Researcher: The target is the fluoride-specific ion channel FluC from Cyanophyceae, or possibly one domain of it: MNSPWLLPFWIALGAIPGALARHYLIILFTEKLGTNFPFGTFFVNLSGSVLMGFSVTLIDKNIPWLNGLIIVGFIASYTTFSTYVLDTSKLGQQKRYASALIYFIGSPLGGLLGLKLGIFLAG

The starting design is a 93-residue minibinder: REALRAWFRQQLDGMNLDVAKEVARRAKENPDLVRFLEGFASFLTPEERAEVEREYEEDDDDDDDDDRPYELSLSFVIAMKRLWTVPYEAVLN

Computed backbone of the complex, before any changes:
Amino acid sequence: MNSPWLLPFWIALGAIPGALARHYLIILFTEKLGTNFPFGTFFVNLSGSVLMGFSVTLIDKNIPWLNGLIIVGFIASYTTFSTYVLDTSKLGQQKRYASALIYFIGSPLGGLLGLKLGIFLAG
Amino acid sequence: REALRAWFRQQLDGMNLDVAKEVARRAKENPDLVRFLEGFASFLTPEERAEVEREYEEDDDDDDDDDRPYELSLSFVIAMKRLWTVPYEAVLN
């Protein structure tokens, strides 16, 4: 039996709940914390990096449907770099350069640390 | 790790021309955004500037005199991609 034709299906199935989770978490952070700093996007990308490190360590490369569902589908749709770019530009537009710099540099560093934390927690 | 590279490349693809066009649209309405974007032009290497010029020339069909916001927006997106690429490449080897 050949399952490579089903891989796009598994990816799509994971991507839908991933994108929804990102969407609602960002809305929740916006409602509780406002729009002064993109806490929602930062949290989503940081937690997604931890999940990525955790999942890549635990999910065997020999299980393509699970890898497609979780890593390629869910986690890839959950994290968002396009919103990160737009949020950084918004902070710069508001002349909030300190916040823009913190977010601009902090997101990649937080992502790398989260990735390493996820790997550590898994194994 | 191949899975990590695939994930990272997919995320970098999210910083694409569509995002640059959205930033350009906002820049047309907000001069302060143009000022912010001008700062990122200095982050580009000569190779990255050439890439911006190629993308800029390929999209001339939408051009009426608003090329500057789009050029600056491309530079911004490329600079942000570079910021993620450099440390991630260092980790992955």
């Amino acid at each position: 039996m050949n399952s490579p034709w089903l891989l796009p299906f598994w990816i799509a199935l994971g991507a839908i709940p991933g994108a929804l989770a990102r969407h609602y978490l960002i809305i929740l952070f916006t409602e509780k914390l406002g729009t002064n700093f993109p806490f929602g996007t930062f949290f989503v990308n940081l937690s997604g990096s931890v999940l990525m490190g955790f999942s890549v360590t635990l999910i065997d490369k020999n299980i393509p449907w699970l890898n497609g569902l979780i890593i390629v589908g869910f986690i890839a749709s959950y994290t968002t770099f396009s919103t990160y770019v737009l949020d950084t530009s918004k902070l710069g537009q508001q002349k909030r350069y300190a916040s823009a710099l913190i977010y601009f540099i902090g997101s990649p560093l937080g992502g790398l640390l989260g990735l390493k934390l996820g790997i550590f927690l898994a194994g | 790790r191949e899975a990590l590279r695939a994930w990272f490349r997919q995320q970098l693809d999210g910083m694409n021309l569509d995002v640059a066009k959205e930033v350009a649209r906002r820049a047309k309405e907000n001069p302060d955004l143009v000022r912010f974007l001008e700062g990122f032009a200095s982050f580009l290497t000569p190779e990255e500037r050439a890439e911006v010029e190629r993308e800029y020339e390929e999209d001339d069909d939408d051009d009426d005199d608003d090329d500057r916001p789009y050029e600056l927006s491309l530079s911004f997106v490329i600079a942000m991609k570079r910021l993620w690429t450099v440390p991630y490449e260092a980790v992955l080897n």

How does it sit?

Modeller: It has no position on the target that can be trusted. All structures and binding effects here are predictions, not experimental findings.

Researcher: What does the binder change p.Met80Ser do?

Modeller: It comes out ahead in the prediction and becomes the current lead. The binder now settles, with Ser80 in helix 5 against target Phe104. Perhaps the smaller side chain lets the helix approach, though there is no reliable earlier pose for comparison.

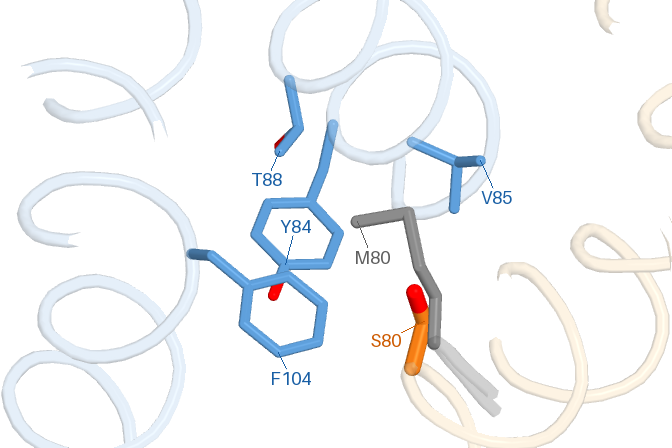
p.Met80Ser near target Tyr84, Val85, Thr88 and Phe104, with the old side chain gray, the new one orange and target residues blue. Throughout, dashed lines are the polar contacts of just the one model drawn; a bond that most other predictions lack is treated as absent in the text.

Researcher: And p.Arg26Gln, in helix 2?

Modeller: The prediction is essentially unchanged, so the current lead stays. Arginine grazes target Leu86, Ser89 and Gln93, and glutamine only the latter two. The positive charge appears dispensable.

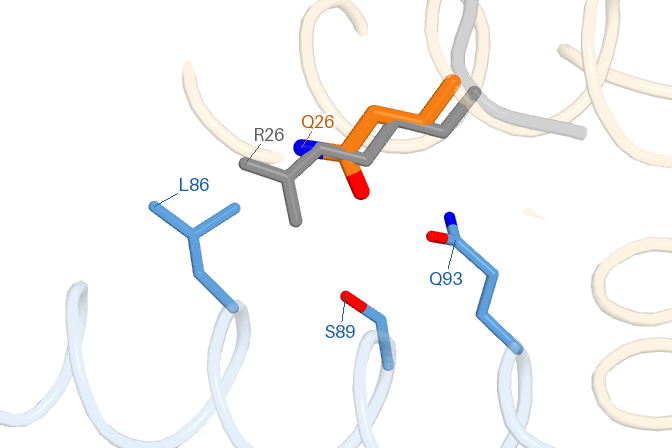
p.Arg26Gln with target Leu86, Ser89 and Gln93.

Researcher: What about p.Val23Ala + p.Phe36Tyr + p.Tyr88Pro?

Modeller: The predicted effect is strongly negative, and the binder no longer settles. In the current lead, Val23 meets target Ser89, Phe36 lies against target Thr88, Gly92, Tyr97 and Ala100, and Tyr88 covers target Gly111, Leu112 and Leu115. Proline could distort helix 5, but any of these changes may contribute.

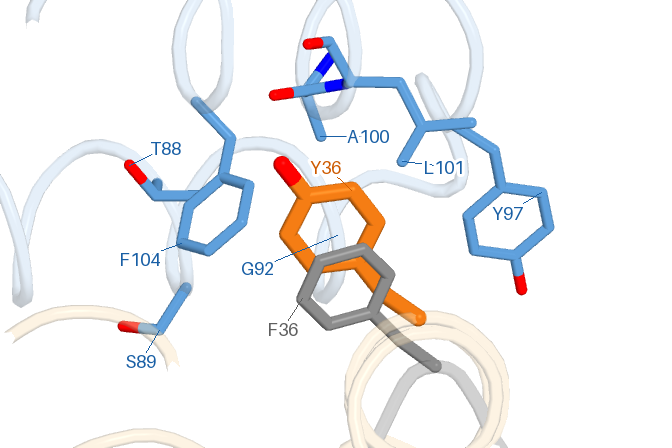
p.Phe36Tyr laid onto the earlier pose, near target Thr88, Gly92, Tyr97 and Ala100.

Researcher: The next step is p.Arg26Gln + p.Leu83Val + p.Tyr88Phe.

Modeller: This comes out ahead in the prediction, and all three are carried forward. Val83 keeps target Phe104 and Pro108 but releases Ile105. Phe88 still covers target Gly111, Leu112 and Leu115, without tyrosine's backbone hydrogen bonds, so this greasy patch seems not to need a hydroxyl. Gln26 made little difference alone, which points toward the other two.

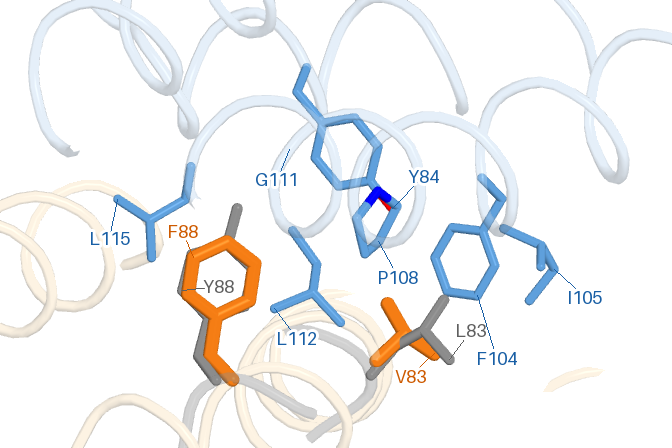
p.Tyr88Phe + p.Leu83Val with target Phe104, Ile105, Pro108, Gly111, Leu112 and Leu115.

Researcher: How does p.Ala3Leu + p.Leu33Gly + p.Phe76Trp + p.Val83Lys fare?

Modeller: It falls far behind in the prediction, with no dependable placement. Previously, Ala3 touches target Ile71, Leu33 meets target Ser89 and Gln93, and Phe76 and Val83 share target Phe104. Glycine can loosen a helix, tryptophan adds bulk and lysine brings charge to a nonpolar surface, but their effects cannot be separated.

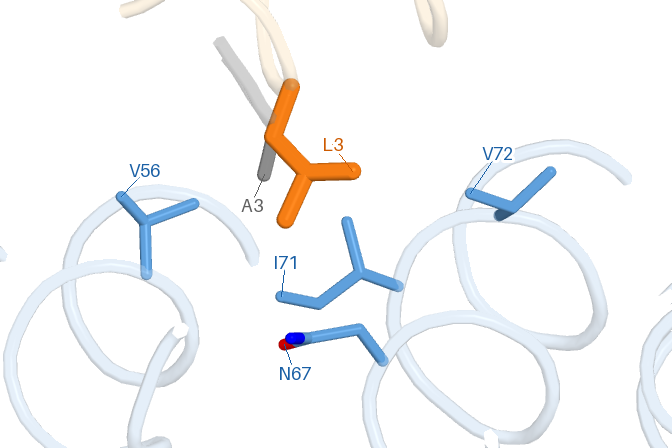
p.Ala3Leu with target Val56, Asn67, Ile71 and Val72.

Researcher: And p.Pro87Ala?

Modeller: The predicted effect is negative. Pro87 skims target Pro108 and Leu112, while alanine rests on Pro108 alone. Contacts shift elsewhere too: binder Gln11 loses its hydrogen bond to the backbone of target Phe81, and binder Phe88 leaves target Gly111. Although proline usually disfavors helices, here it may shape helix 5 to fit.

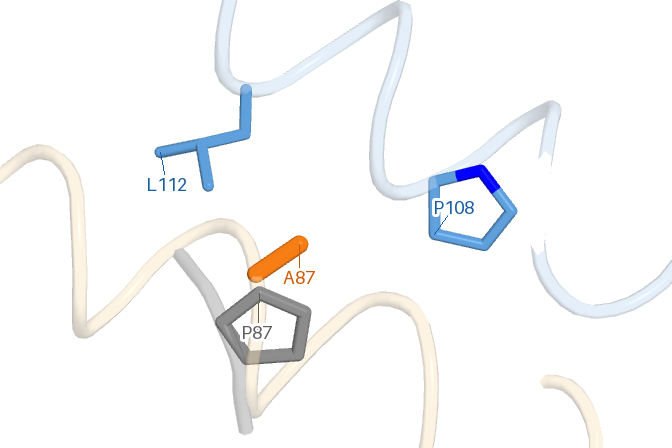
p.Pro87Ala with target Pro108 and Leu112.

Researcher: What happens with p.Leu4Ile + p.Ala50Glu + p.Phe76Leu + p.Val83Leu?

Modeller: That comes out behind in the prediction. Ile4 adds target Val56, Leu83 regains target Ile105, and position 50 stays off the interface. However, Leu76 holds only target Val85, where phenylalanine also reaches Thr88, Ser89 and Phe104. Losing that broad ring is a plausible cause.

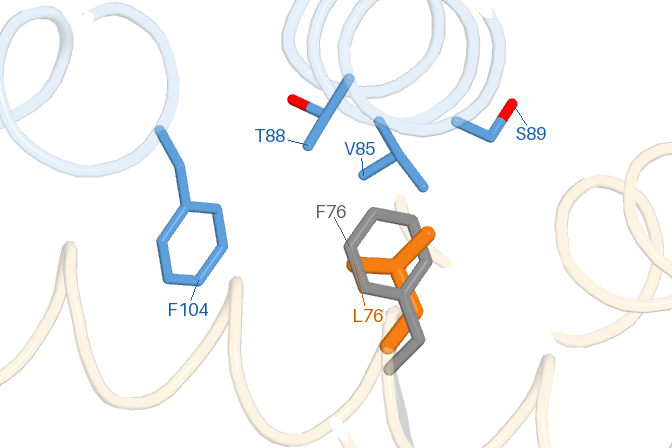
p.Phe76Leu with target Val85, Thr88, Ser89 and Phe104.

Researcher: Consider p.Ala3Leu + p.Glu22Pro + p.Val23Ala.

Modeller: The predicted effect is heavily negative, leaving the placement uncertain. The original residues touch target Ile71, Leu86 and Ser89 respectively. Proline may disrupt helix 2, though Leu3 and Ala23 have each appeared in another unsettled variant and remain suspects.

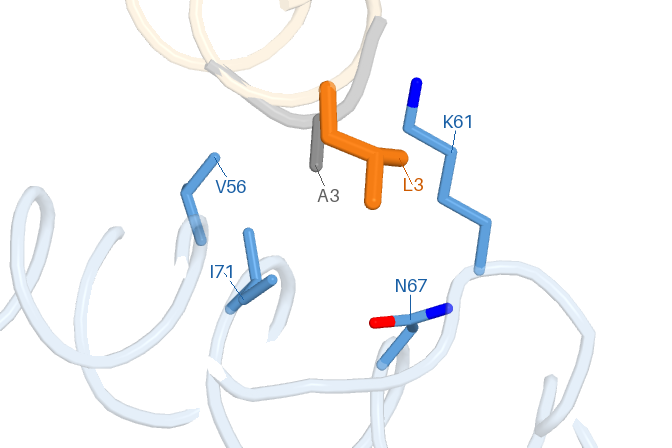
p.Ala3Leu with target Val56, Lys61, Asn67 and Ile71.

Researcher: What of p.Phe36Glu + p.Val77Phe + p.Val83Lys?

Modeller: Far behind in the prediction, again without a stable placement. Phe36 and Val83 cover largely nonpolar patches around target Ala100 and Phe104, where burying charge is probably costly. Val77 only brushes target Val85, and a ring there might crowd it.

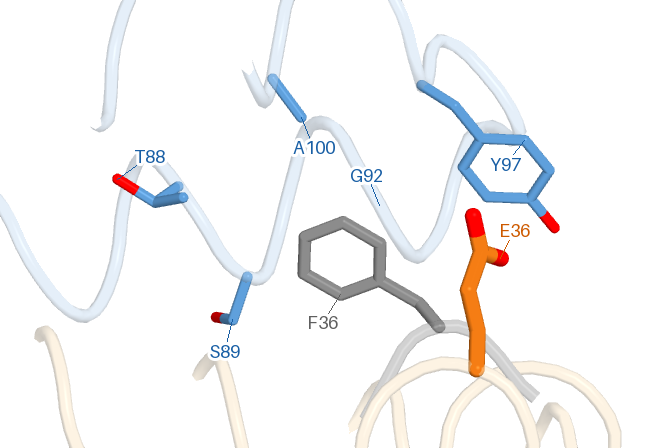
p.Phe36Glu laid onto the earlier pose, near target Thr88, Gly92, Tyr97 and Ala100.

Researcher: And p.Arg1Ser + p.Ala3Arg + p.Ala79Leu + p.Trp84Met?

Modeller: This comes out far ahead in the prediction and becomes the current lead. Where Ala3 touches just target Ile71, Arg3 also lies along Val56 and Lys61, hydrogen-bonding to Asn67 and the backbone of Val56 and Ile59. Its long stem and polar tip suit that mixed surface. Ser1 newly grazes target Val56, and Leu79, like alanine, grazes target Phe104. Met84 retains tryptophan's contacts with target Phe81, Tyr84 and Pro108, dropping Ser107. Arg3 is the most visible gain, but is not tested alone.

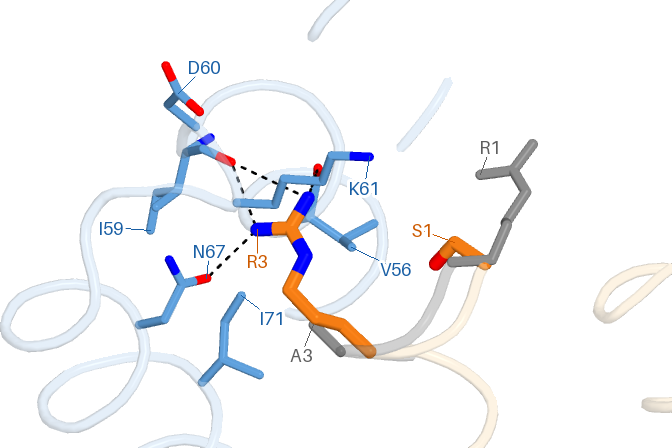
p.Ala3Arg + p.Arg1Ser with target Val56, Ile59, Lys61, Asn67 and Ile71.

Researcher: How about p.Ser1Pro + p.Leu4Val + p.Glu22Asn + p.Val83Ala?

Modeller: The predicted effect is sharply negative. Pro1 leaves target Val56, and the shorter Val4 loses target Met52. Asn22 and Ala83 keep their partners, target Leu86 and Phe104. Binder Trp7 also comes off target Phe81, and binder Ser80 off target Phe104, suggesting looser packing overall.

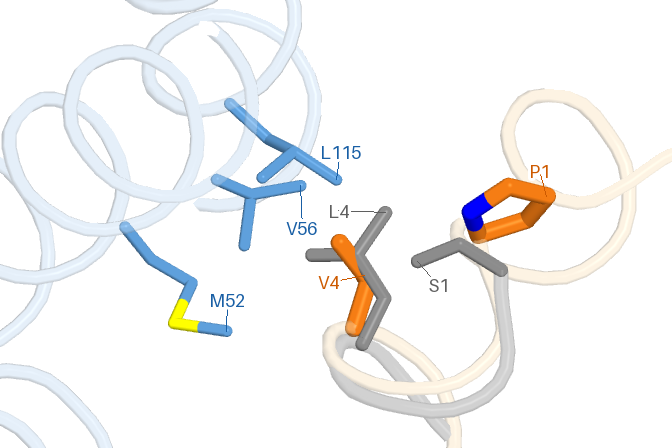
p.Leu4Val + p.Ser1Pro with target Met52, Val56 and Leu115.

Researcher: What does p.Leu4Ala do alone?

Modeller: It comes out behind in the prediction. Leucine bridges target Met52, Val56 and Leu115, whereas alanine hardly reaches the first two and misses the third. Binder Val91 loses target Leu115 too. This hydrophobic patch seems to need leucine's reach.

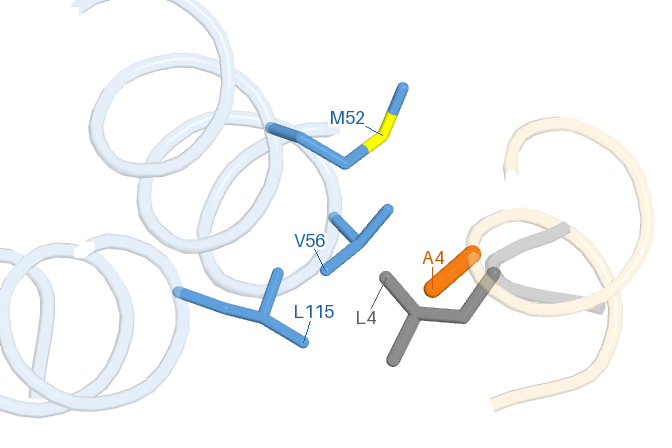
p.Leu4Ala with target Met52, Val56 and Leu115.

Researcher: Now take p.Arg3Ile + p.Ser80Gly + p.Met84Ala.

Modeller: The prediction puts it far behind. Ile3 keeps target Val56 and Ile71 but cannot make arginine's hydrogen bonds. Gly80 trades packing on target Tyr84 and Phe104 for a backbone hydrogen bond to that tyrosine, and Ala84 loses target Phe81. This fits a role for Arg3's polar tip, although the lost packing could matter as much.

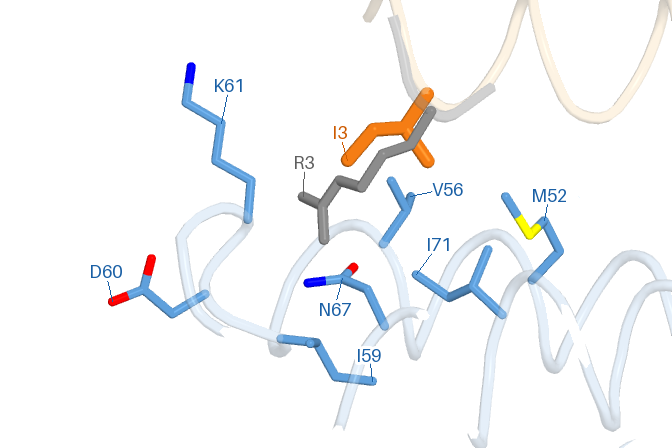
p.Arg3Ile with target Val56, Ile59, Lys61, Asn67 and Ile71.

Researcher: And p.Gln11Ile + p.Asp32Gln + p.Leu33Ile + p.Phe76Leu?

Modeller: A large negative effect is predicted. Gln11, in helix 1, hydrogen-bonds to target Thr79 and the backbone of Ala76 and Phe81, while isoleucine merely skims them. Gln32 loses the salt bridge to target Lys95, Ile33 loses target Ser89, and Leu76 again holds only target Val85. The missing hydrogen bonds are one likely contributor.

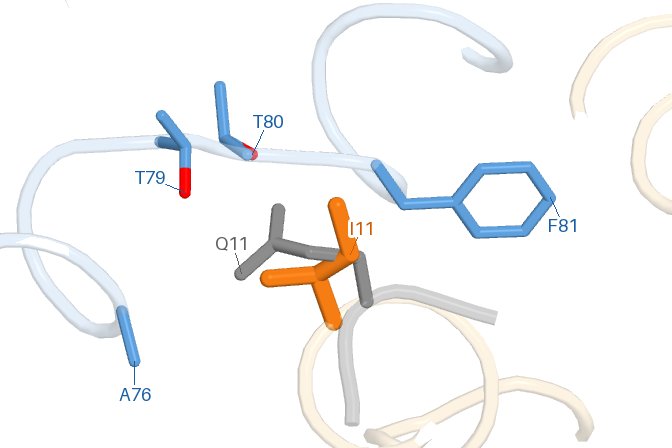
p.Gln11Ile with target Ala76, Thr79, Thr80 and Phe81.

Researcher: What about p.Phe36Leu, in helix 3?

Modeller: The predicted effect is positive, making this the current lead. Leucine keeps target Gly92, Tyr97 and Ala100 and gives up Thr88. Elsewhere, binder Phe8 gains target Phe81, and binder Gln11 and Gln26 add hydrogen bonds to the target's Thr80 backbone and Ser89 respectively. A smaller hydrophobic residue may let the binder seat better, even though its Asp32 loses the salt bridge.

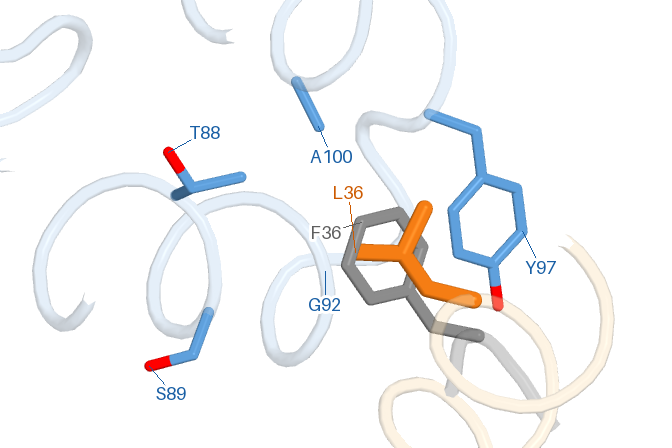
p.Phe36Leu with target Thr88, Gly92, Tyr97 and Ala100.

Researcher: How does p.Gln10Glu + p.Val19Phe + p.Pro87Phe turn out?

Modeller: It lands far behind in the prediction. Glu10 loses a faint touch on target Ala76, while Phe19 adds target Ser82 and Phe87 adds target Ile105. Meanwhile binder Leu4 leaves target Leu115, Phe8 leaves target Phe81, and Gln11 loses its bond to target Ala76. The rings may gain local contact by displacing helix 1.

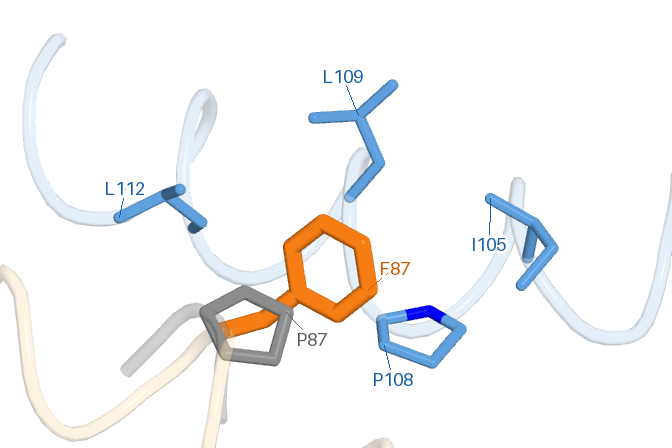
p.Pro87Phe with target Ile105, Pro108, Leu109 and Leu112.

Researcher: And p.Gln11Glu?

Modeller: Here the predicted effect is negative. Glutamate keeps the hydrogen bonds to target Thr79 and the Phe81 backbone, but loses those to the backbone of Ala76 and Thr80. Glutamine's amide both donates and accepts, whereas charged glutamate only accepts, which probably leaves backbone carbonyls without a partner.

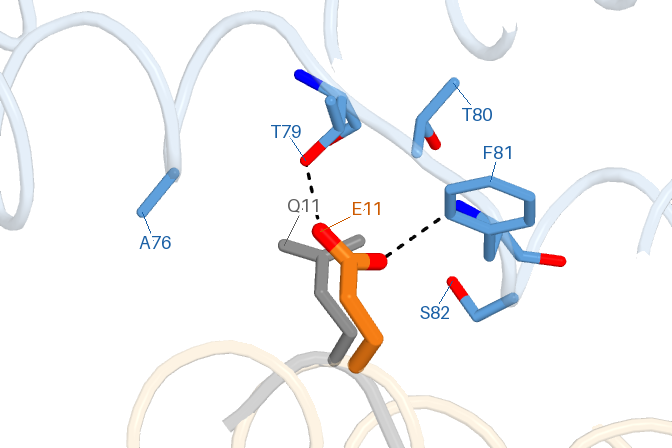
p.Gln11Glu with target Ala76, Thr79, Thr80 and Phe81.

Researcher: What happens with p.Trp7Thr?

Modeller: It comes out far behind in the prediction, and the binder cannot be placed reliably. Trp7, in helix 1, spans target Met52, Ala76, Thr79 and Phe81 and hydrogen-bonds to Thr79. Threonine is presumably too small to replace that anchor.

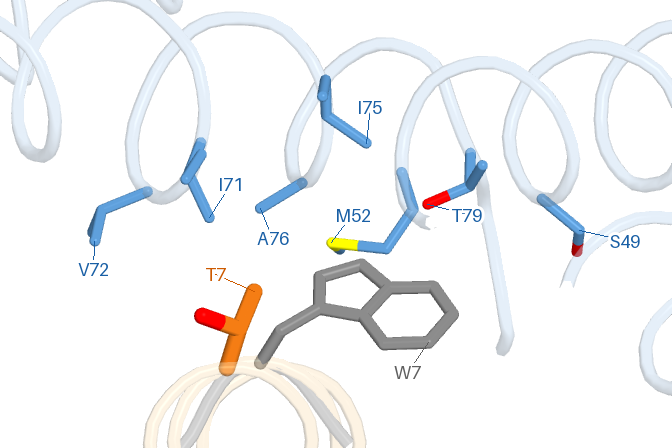
p.Trp7Thr with target Met52, Ile75, Ala76 and Thr79.

Researcher: And p.Trp7His + p.Gln26Pro + p.Asp32Ile?

Modeller: The predicted effect is strongly negative, with no trustworthy pose. Histidine offers less nonpolar surface than tryptophan. Proline cannot make Gln26's hydrogen bonds to target Ser89 and Gln93, and may bend helix 2. Asp32 sits against target Lys95, which would seem to suit isoleucine less. Losing Trp7 could suffice, given the threonine result.

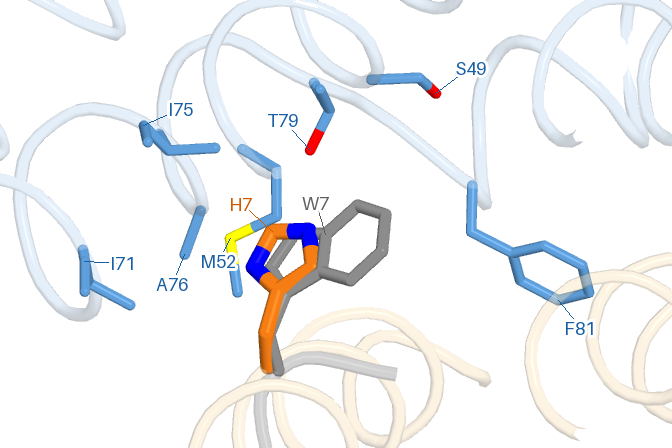
p.Trp7His with target Met52, Ala76, Thr79 and Phe81.

Researcher: Which design is best overall?

Modeller: The current lead, far ahead of the start in the prediction and with a confidently modelled interface. It carries p.Arg1Ser + p.Ala3Arg + p.Arg26Gln + p.Phe36Leu + p.Ala79Leu + p.Met80Ser + p.Leu83Val + p.Trp84Met + p.Tyr88Phe.

Its sequence is: SERLRAWFRQQLDGMNLDVAKEVARQAKENPDLVRLLEGFASFLTPEERAEVEREYEEDDDDDDDDDRPYELSLSFVILSKRVMTVPFEAVLN

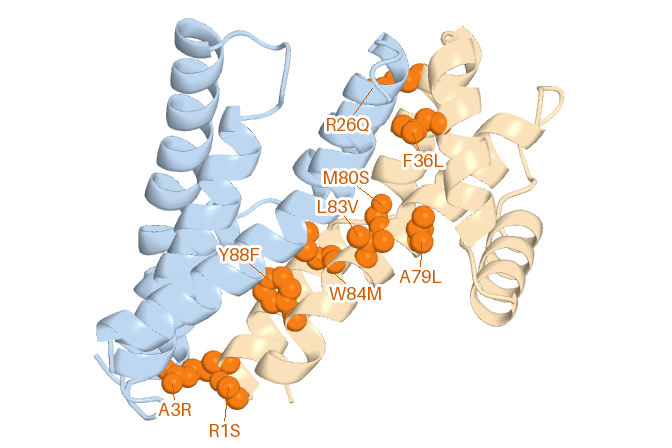
The final complex, with the target pale blue, the binder pale orange and side chains that differ from the start as orange spheres.

Researcher: So what does this target want from a binder?

Modeller: The predictions favor broad hydrophobic packing with well-placed hydrogen bonds. In binder helix 1, single changes support a large aromatic at 7 against target Met52 and Phe81, leucine at 4 reaching target Leu115, and a neutral amide at 11 for the backbone around target Thr79. Arginine at 3, bonding to target Asn67 and nearby backbone, also looks favorable, though that evidence comes from combined changes.

Further along, the predictions favor leucine at binder position 36 against target Gly92, Tyr97 and Ala100, serine at 80 beside target Phe104, and proline at 87 by target Pro108. Less directly, they support phenylalanine at 76 and 88, covering target Phe104 and Leu112 respectively.

They argue against shrinking binder positions 4 or 7, or making 11 acidic. Charges at 36 or 83, new prolines within helices and bulky rings at 19 or 87 also look unfavorable, though each appears only alongside other changes.